# Designing a minibinder against a Bacteroidota DUF3368 protein

A phenylalanine sits among leucines and an isoleucine on a helical face of the target, a DUF3368 domain-containing protein from Bacteroidota. The starting design, a 77-residue minibinder, lays its third and fourth helices across this greasy patch.

Target sequence, possibly one domain of the protein: MLKIVISDTSTLILFQKIEQLDLLEKLYGKVITTPEIADEYGEKLPDWIGIESVSDKKYQEFIETQVDIGEASAIALAKEYKDVFEP

Starting binder: SSAEIEEAFDRLSRRSSSRLRRLLRELRERRLFSPEFALRESERAIEIALELGSPRARENAVEIVRLLAEAYLEQRQ

Predicted complex (target, then binder):
């Protein structure tokens, strides 16, 4: 089973606009994101999209010096998994 | 099946605008899909359809997204 960490709110917005969010689940199996990305998206996400907090907050804060908070949170979350990909 | 996927590419190419048809040609020439590639190209198709702004372009983008998913899953086997 593949896992995907959604790192870009635009992915959620684009798939929602064509009403194909459920295709992400079909393609990738397990779909997760961070509270930061969920807040940026601003609407209710389907229940099957897992929302998981980053454990290593110091690493996330370091990444935030390079990229925005949403992307930083997703990068940090993806690092905590061995077999996930981040689009 | 492989034949059904090729037939879908042909059908979508005939129906699609030049921008989506160019995308379809590029996808058809690619031998191996990664999950990242399939997702990124799906986003490209959606973006093109939204810029074109017609119901037909949107319908074609949905079909391209589904075709990419089917092609990727077929390739994994």
């Amino acid at each position: 089973m593949l896992k995907i960490v959604i790192s870009d709110t635009s992915t959620l917005i684009l798939f929602q606009k064509i009403e194909q969010l459920d295709l992400l689940e079909k393609l990738y199996g397990k779909v997760i994101t961070t509270p930061e990305i969920a807040d940026e998206y601003g609407e209710k996400l389907p229940d099957w999209i897992g929302i998981e907090s980053v454990s290593d907050k110091k690493y996330q804060e370091f990444i935030e010096t390079q990229v925005d908070i949403g992307e930083a949170s997703a990068i940090a979350l993806a690092k905590e998994y061995k077999d996930v990909f981040e689009p | 099946s492989s034949a059904e996927i090729e037939e879908a590419f042909d059908r979508l190419s005939r129906r699609s605008s030049s921008r989506l048809r160019r995308l379809l040609r590029e996808l058809r020439e690619r031998r191996l899909f990664s999950p990242e590639f399939a997702l990124r190209e799906s986003e490209r198709a959606i973006e093109i359809a939204l810029e074109l702004g017609s119901p037909r372009a949107r319908e074609n983008a949905v079909e391209i997204v589904r075709l990419l998913a089917e092609a990727y899953l077929e390739q994994r086997q």

The phenylalanine is target Phe15, and its neighbours include Leu14, Ile18, Leu23 and Leu27. All structures and outcomes here come from calculations on modelled interfaces, with nothing measured in the laboratory. Every mutation is in the binder, and each variant is built on and compared with the reference, the best design so far.

## p.Leu52Glu, p.Ala69Val and p.Glu70Asp

In helix 4, Ala69 rests against target Leu27, while Leu52 and Glu70 have no steady partner on the target. The variant comes out far behind in the prediction. No reliable bound arrangement emerges, so the contacts cannot say which mutation is responsible. The starting design remains the reference.

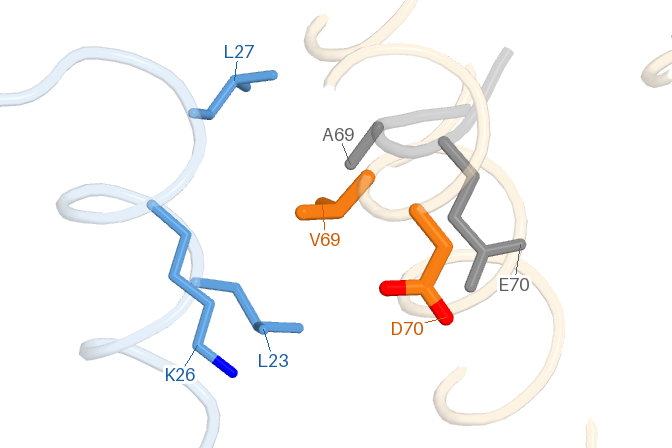
Binder mutations p.Ala69Val and p.Glu70Asp near target Leu23, Lys26 and Leu27, with old side chains gray, new ones orange and target residues blue. Here and below, any dashes link polar atoms that lie close in one sampled model; some don't hold up in repeat predictions, and the text doesn't count them.

## p.Glu43Lys and p.Val62Ala

Glu43, in helix 3, hydrogen-bonds to target Thr11 and touches Leu14; Val62, in helix 4, meets target Ile18 and Gln20. Computed binding goes down sharply, and the pair is dropped. The binder cannot be placed with confidence, leaving the effects of the charge reversal and the smaller side chain unresolved.

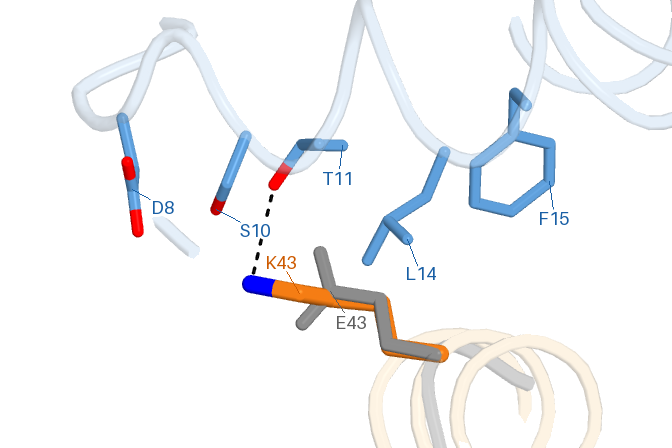
Binder p.Glu43Lys beside target Asp8, Ser10, Thr11, Leu14 and Phe15.

## p.Leu39Met, p.Arg40Leu and p.Arg58Val

Leu39 lies against target Thr11 and Phe15, Arg58 reaches target Ile18, and Arg40 makes no lasting contact. This variant scores far below the reference, without a dependable model of the complex. Two contacting side chains change together, so neither can be singled out.

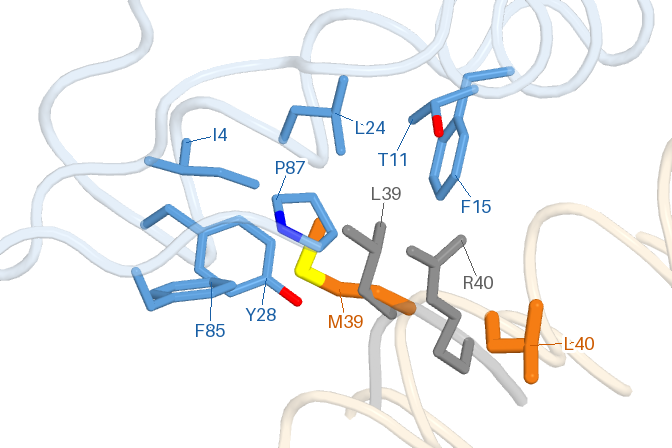
Binder p.Leu39Met and p.Arg40Leu, overlaid on the reference pose, near target Thr11, Phe15 and Tyr28.

## p.Glu36Phe and p.Val65Trp

Val65 fits against target Phe15 and Leu23, whereas Glu36 has no consistent contact. With aromatic rings at both positions, predicted affinity is much lower. The pose is uncertain, although tryptophan may simply be too large for the space valine fills.

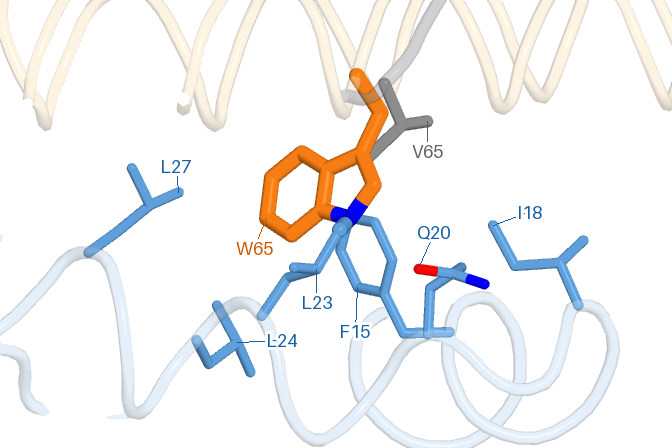
Binder p.Val65Trp among target Phe15, Ile18, Leu23 and Leu27.

## p.Ala38Val, p.Glu43Lys and p.Val62Ala

Ala38, in helix 3, only grazes target Tyr28. Glu43 contacts target Thr11 and Leu14, and Val62 contacts target Ile18 and Gln20. The modelled interface improves greatly, and this variant becomes the reference, carrying all three mutations forward.

Val38 reaches target Leu27. Lys43 forms a salt bridge with target Asp8 and hydrogen bonds with Ser10 and Thr11, while still touching Leu14. Ala62 keeps valine's partners. Elsewhere, binder Ser42, Val65 and Arg66 gain contact with target Phe15, Ile18 and Gln20, respectively, and binder Tyr72 leaves target Leu2.

The same mutations at 43 and 62 fared poorly without p.Ala38Val, so valine makes the difference in this background. Its added hydrophobic surface probably seats helix 3 so that lysine can engage the polar cluster.

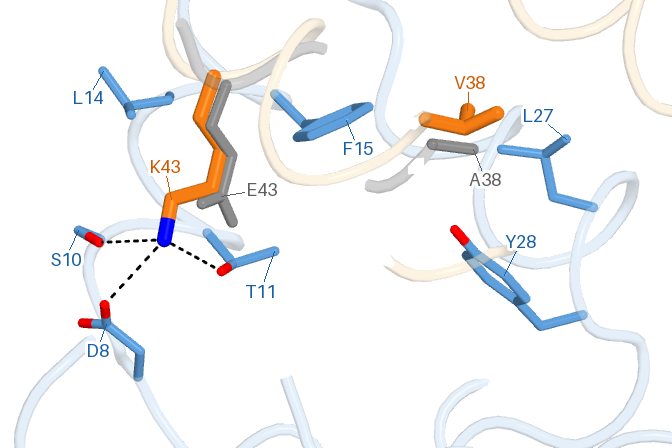
Binder p.Glu43Lys and p.Ala38Val with target Asp8, Ser10, Thr11, Leu27 and Tyr28.

## p.Leu39Arg, p.Ala69Ile and p.Tyr72Lys

Leu39 now nestles among target Phe15, Phe85 and Pro87. Ala69 touches target Leu23 and Leu27, and Tyr72 also meets that Leu27. Computed binding falls steeply, and no trustworthy pose is found. Placing two positive charges against nonpolar surfaces is a plausible cause, though isoleucine could contribute.

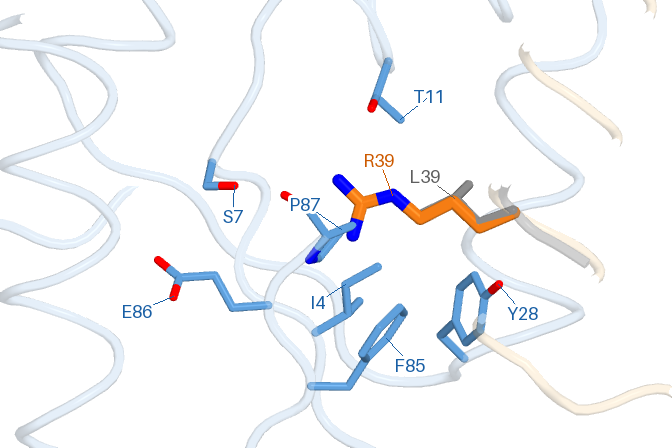
Binder p.Leu39Arg, superimposed on the reference pose, near target Thr11, Tyr28, Phe85 and Pro87.

## p.Glu36Gln and p.Arg76Met

In the reference, Glu36 leans on target Phe85 and Arg76 just brushes target Leu27. Predicted affinity is essentially unchanged, so the reference stays. Gln36 preserves the ring contact, while Met76 finds no regular partner. Neither original charge appears to matter much.

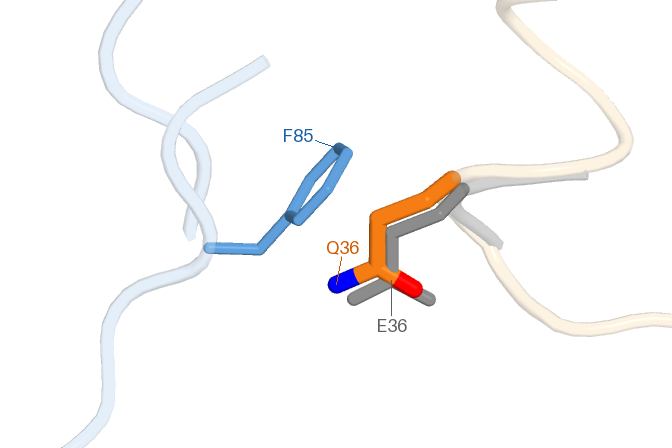
Binder p.Glu36Gln next to target Phe85.

## p.Pro35Ile, p.Lys43Gln and p.Ala61Val

Pro35 touches target Leu2 and Phe85, with a backbone hydrogen bond to Tyr28. Lys43 engages target Asp8, Ser10, Thr11 and Leu14, and Ala61 skims target Ile18. The variant comes out behind in the prediction.

Ile35 meets target Leu2, Leu27 and Tyr28, and Val61 settles against target Ile18, but binder Leu50 and Ala62 lose contacts. Gln43 keeps only target Thr11 and Leu14. Losing the salt bridge may outweigh the added hydrophobic contact.

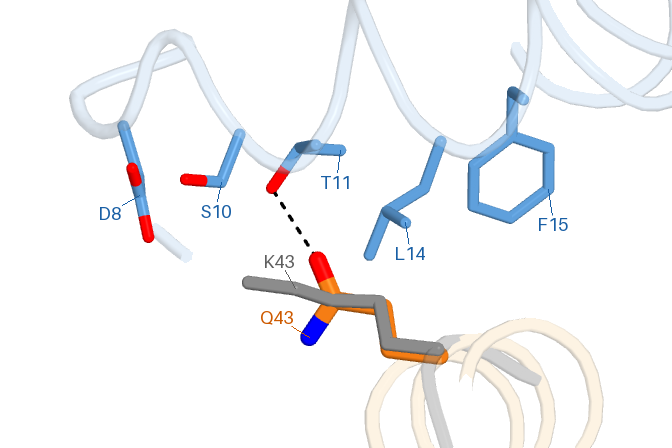
Binder p.Lys43Gln facing target Asp8, Ser10, Thr11 and Leu14.

## p.Ile46Trp and p.Leu50Gln

Ile46 sits centrally against target Leu14, Phe15 and Ile18, and Leu50 lies along target Lys17 a turn later. Here the modelled interface deteriorates badly. Trp46 picks up target Lys17 but loses Phe15, and Gln50 disengages. Binder Ser42 also leaves target Phe15, and Lys43 loses target Ser10, suggesting that the bulky ring displaces helix 3.

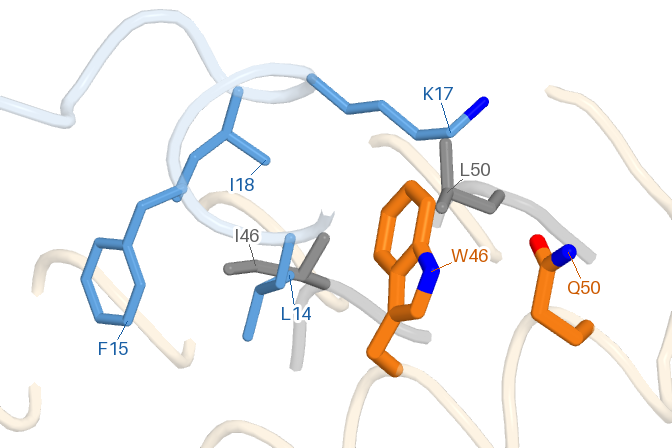
Binder p.Ile46Trp and p.Leu50Gln against target Leu14, Phe15, Lys17 and Ile18.

## p.Lys43Phe and p.Ala69Val

Lys43 bonds with target Asp8, Ser10 and Thr11, while Ala69 contacts target Leu23 and Leu27. This pair scores far below the reference and yields no credible complex. Phenylalanine can make none of lysine's polar bonds, a likely liability; valine's share cannot be separated out.

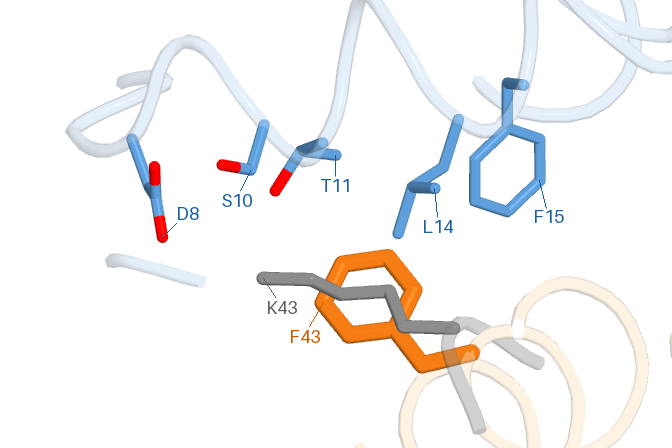
Binder p.Lys43Phe near target Asp8, Ser10, Thr11 and Leu14.

## p.Glu47Tyr and p.Arg76Thr

Glu47 rests on target Leu14, and Arg76 has only a glancing contact with target Leu27. The prediction puts the variant about level with the reference, which is retained. Tyr47 still meets target Leu14, Thr76 makes no steady contact, and binder Ala62 slips from target Gln20. Position 47 seems to tolerate quite different chemistry.

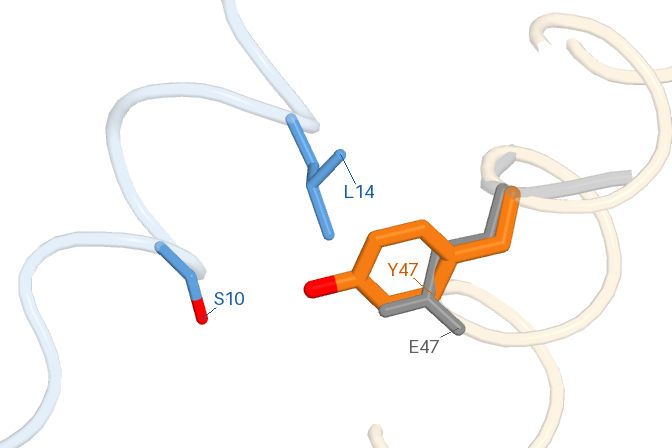
Binder p.Glu47Tyr alongside target Ser10 and Leu14.

## p.Glu36Asp and p.Ser42Asp

Both positions face aromatic rings: Glu36 touches target Phe85, and Ser42 touches target Phe15. Predicted affinity is far lower, with no convincing placement of the binder. Asp42 may be costly because burying a carboxylate beside phenylalanine strips away its water, although the shorter side chain at 36 could also matter.

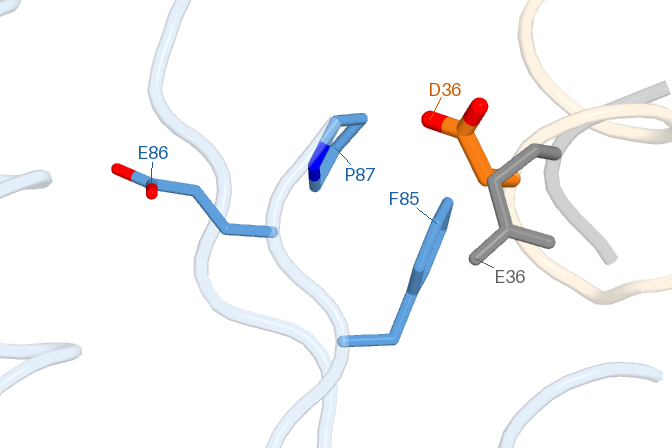
Binder p.Glu36Asp near target Phe85, Glu86 and Pro87.

## p.Leu39Met, p.Glu47Gly and p.Ala62Glu

Leu39 contacts target Phe15, Phe85 and Pro87; Glu47 meets target Leu14; Ala62 adjoins target Ile18 and Gln20. Computed binding drops a long way, and the pose is unresolved. Methionine changes the side chain's shape, glycine tends to destabilize helices, and glutamate brings charge beside isoleucine, so any could be involved.

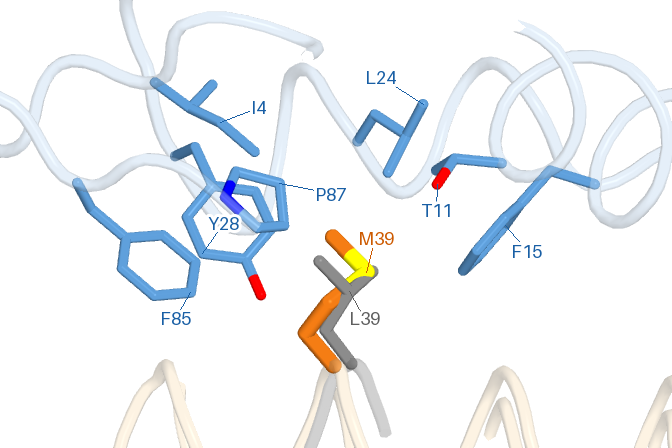
Binder p.Leu39Met amid target Phe15, Tyr28, Phe85 and Pro87.

## p.Glu36Lys and p.Lys43Asn

Glu36 lies against target Phe85, and Lys43 links target Asp8, Ser10 and Thr11. The variant ends up far behind in the prediction. Lys36 loses the ring, while Asn43 retains target Thr11 and Leu14 but neither Asp8 nor Ser10. As with glutamine, a shorter, neutral side chain seems an incomplete substitute for lysine, though both mutations remove contacts.

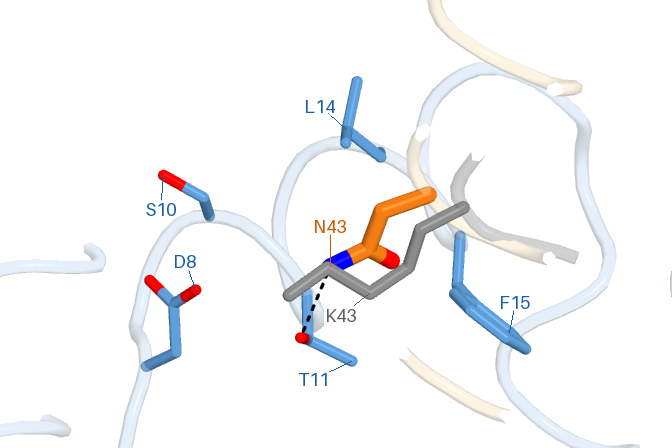
Binder p.Lys43Asn opposite target Asp8, Ser10, Thr11 and Leu14.

## p.Leu39Ile, p.Leu50Asp and p.Ala69Ile

Leu39 touches target Phe15, Phe85 and Pro87, Leu50 touches target Lys17, and Ala69 touches target Leu23 and Leu27. The modelled interface deteriorates severely.

Asp50 gains a salt bridge to target Lys17, but Ile39 trades target Phe85 and Pro87 for Leu27 and Tyr28, and Ile69 keeps only target Leu23. A salt bridge at the rim competes with water and probably cannot repay disturbed packing.

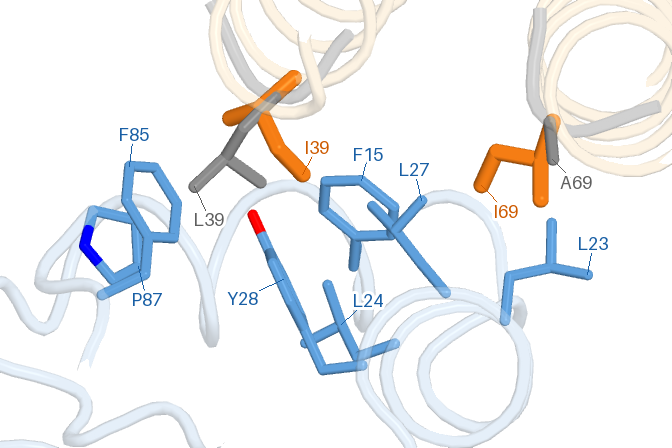
Binder p.Leu39Ile and p.Ala69Ile with target Phe15, Leu23, Leu27, Tyr28, Phe85 and Pro87.

## p.Ala61Ser and p.Arg66His

Ala61 lightly brushes target Ile18, and Arg66 lies along target Gln20. Predicted affinity is lower. His66 hydrogen-bonds to target Gln20 and touches Leu23, Ser61 remains marginal, and binder Ala62 loses target Ile18. With gains as well as a loss, the contacts do not clearly explain the decline.

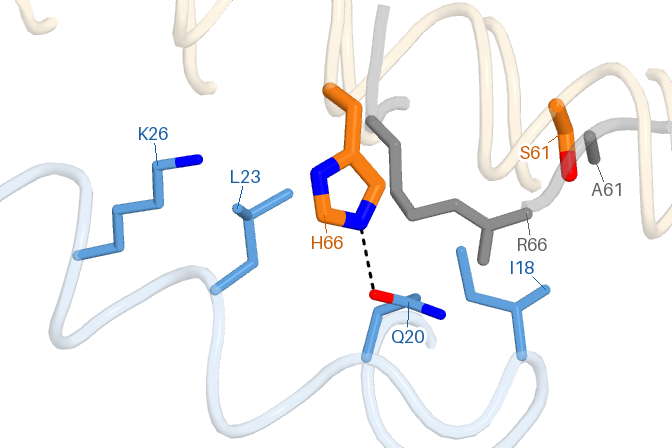
Binder p.Arg66His and p.Ala61Ser near target Ile18, Gln20 and Leu23.

## p.Glu47Arg and p.Ala69Val

Glu47 contacts target Leu14, and Ala69 sits against target Leu23 and Leu27. Computed binding goes up, and both mutations enter the new reference.

Arg47 keeps target Leu14, while Val69 shifts to target Lys26. Binder Pro35 loses target Leu2, and Arg66 no longer lies against target Gln20 as before. These contacts offer no clear explanation for the gain. Valine at 69 also appeared in two poorly rated variants, so its value may depend on accompanying mutations.

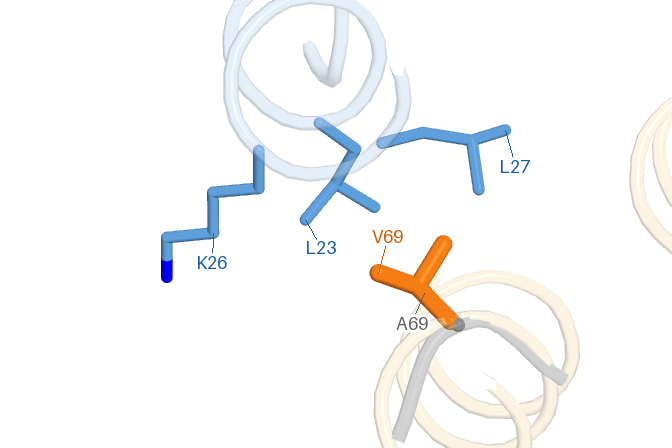
Binder p.Ala69Val beside target Leu23, Lys26 and Leu27.

## p.Ser42Trp, p.Ala62Val and p.Val69Trp

Ser42 meets target Phe15, Ala62 meets target Ile18 and Gln20, and Val69 meets target Lys26. Enlarging all three gives a variant that scores far below the reference.

Trp42 spreads over target Phe15, Leu23 and Leu27, and Trp69 adds that Leu27, but Val62 disengages. Binder Lys43 loses target Asp8 and Ser10, and Val65 loses target Phe15. The rings probably wedge the helices out of position.

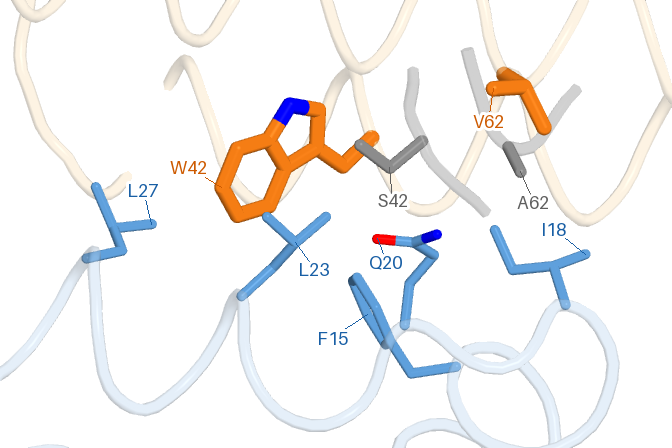
Binder p.Ser42Trp and p.Ala62Val with target Phe15, Ile18, Gln20, Leu23 and Leu27.

## p.Leu39Gly and p.Ile46Thr

Leu39 covers target Phe15 and Pro87, while Ile46 spans target Leu14, Phe15 and Ile18. The modelled interface deteriorates, and the reference stands. Gly39 merely grazes target Leu27 and Tyr28, Thr46 keeps target Leu14 and Ile18, and binder Lys43 loses target Ser10. Both smaller residues let go of target Phe15, which likely explains the loss.

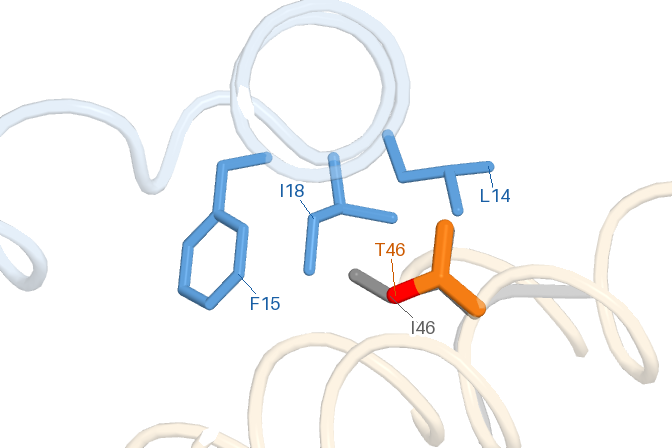
Binder p.Ile46Thr facing target Leu14, Phe15 and Ile18.

## The resulting design

The best design carries p.Ala38Val, p.Glu43Lys, p.Glu47Arg, p.Val62Ala and p.Ala69Val. It comes out far ahead of the start in the prediction, with a confidently modelled interface.

Final binder: SSAEIEEAFDRLSRRSSSRLRRLLRELRERRLFSPEFVLRESKRAIRIALELGSPRARENAAEIVRLLVEAYLEQRQ

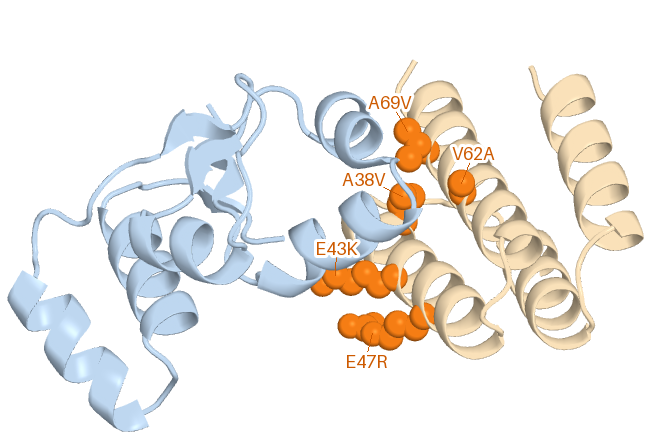
The whole final complex, with the target pale blue, the binder pale orange and side chains that differ from the start as orange spheres.

## What this target wants from a binder

The predictions favor medium-sized aliphatic side chains around target Phe15, supplied by binder Leu39, Ile46 and Val65, with a small Ser42 alongside. Binder Val38 extends this surface to target Leu27. With that valine present, they favor a long, positive side chain at 43, where lysine reaches target Asp8, Ser10 and Thr11.

At the edges, the preferred model pairs binder Glu36 with target Phe85, Leu50 with target Lys17, and Tyr72 with target Leu27. Binder Ala62 fits beside target Ile18, and Arg66 hydrogen-bonds to target Gln20. Arg47 and Val69 are favored as a pair, while position 76 appears permissive.

Since mutations always came in groups, the cautions are inferences. The predictions argue against tryptophan at 42, 46 or 65, charge at 39 or 42, shrinking 39 and 46, and neutral replacements for Lys43. They favor keeping target Phe15 snugly covered and the salt bridge to target Asp8 intact over adding bulk.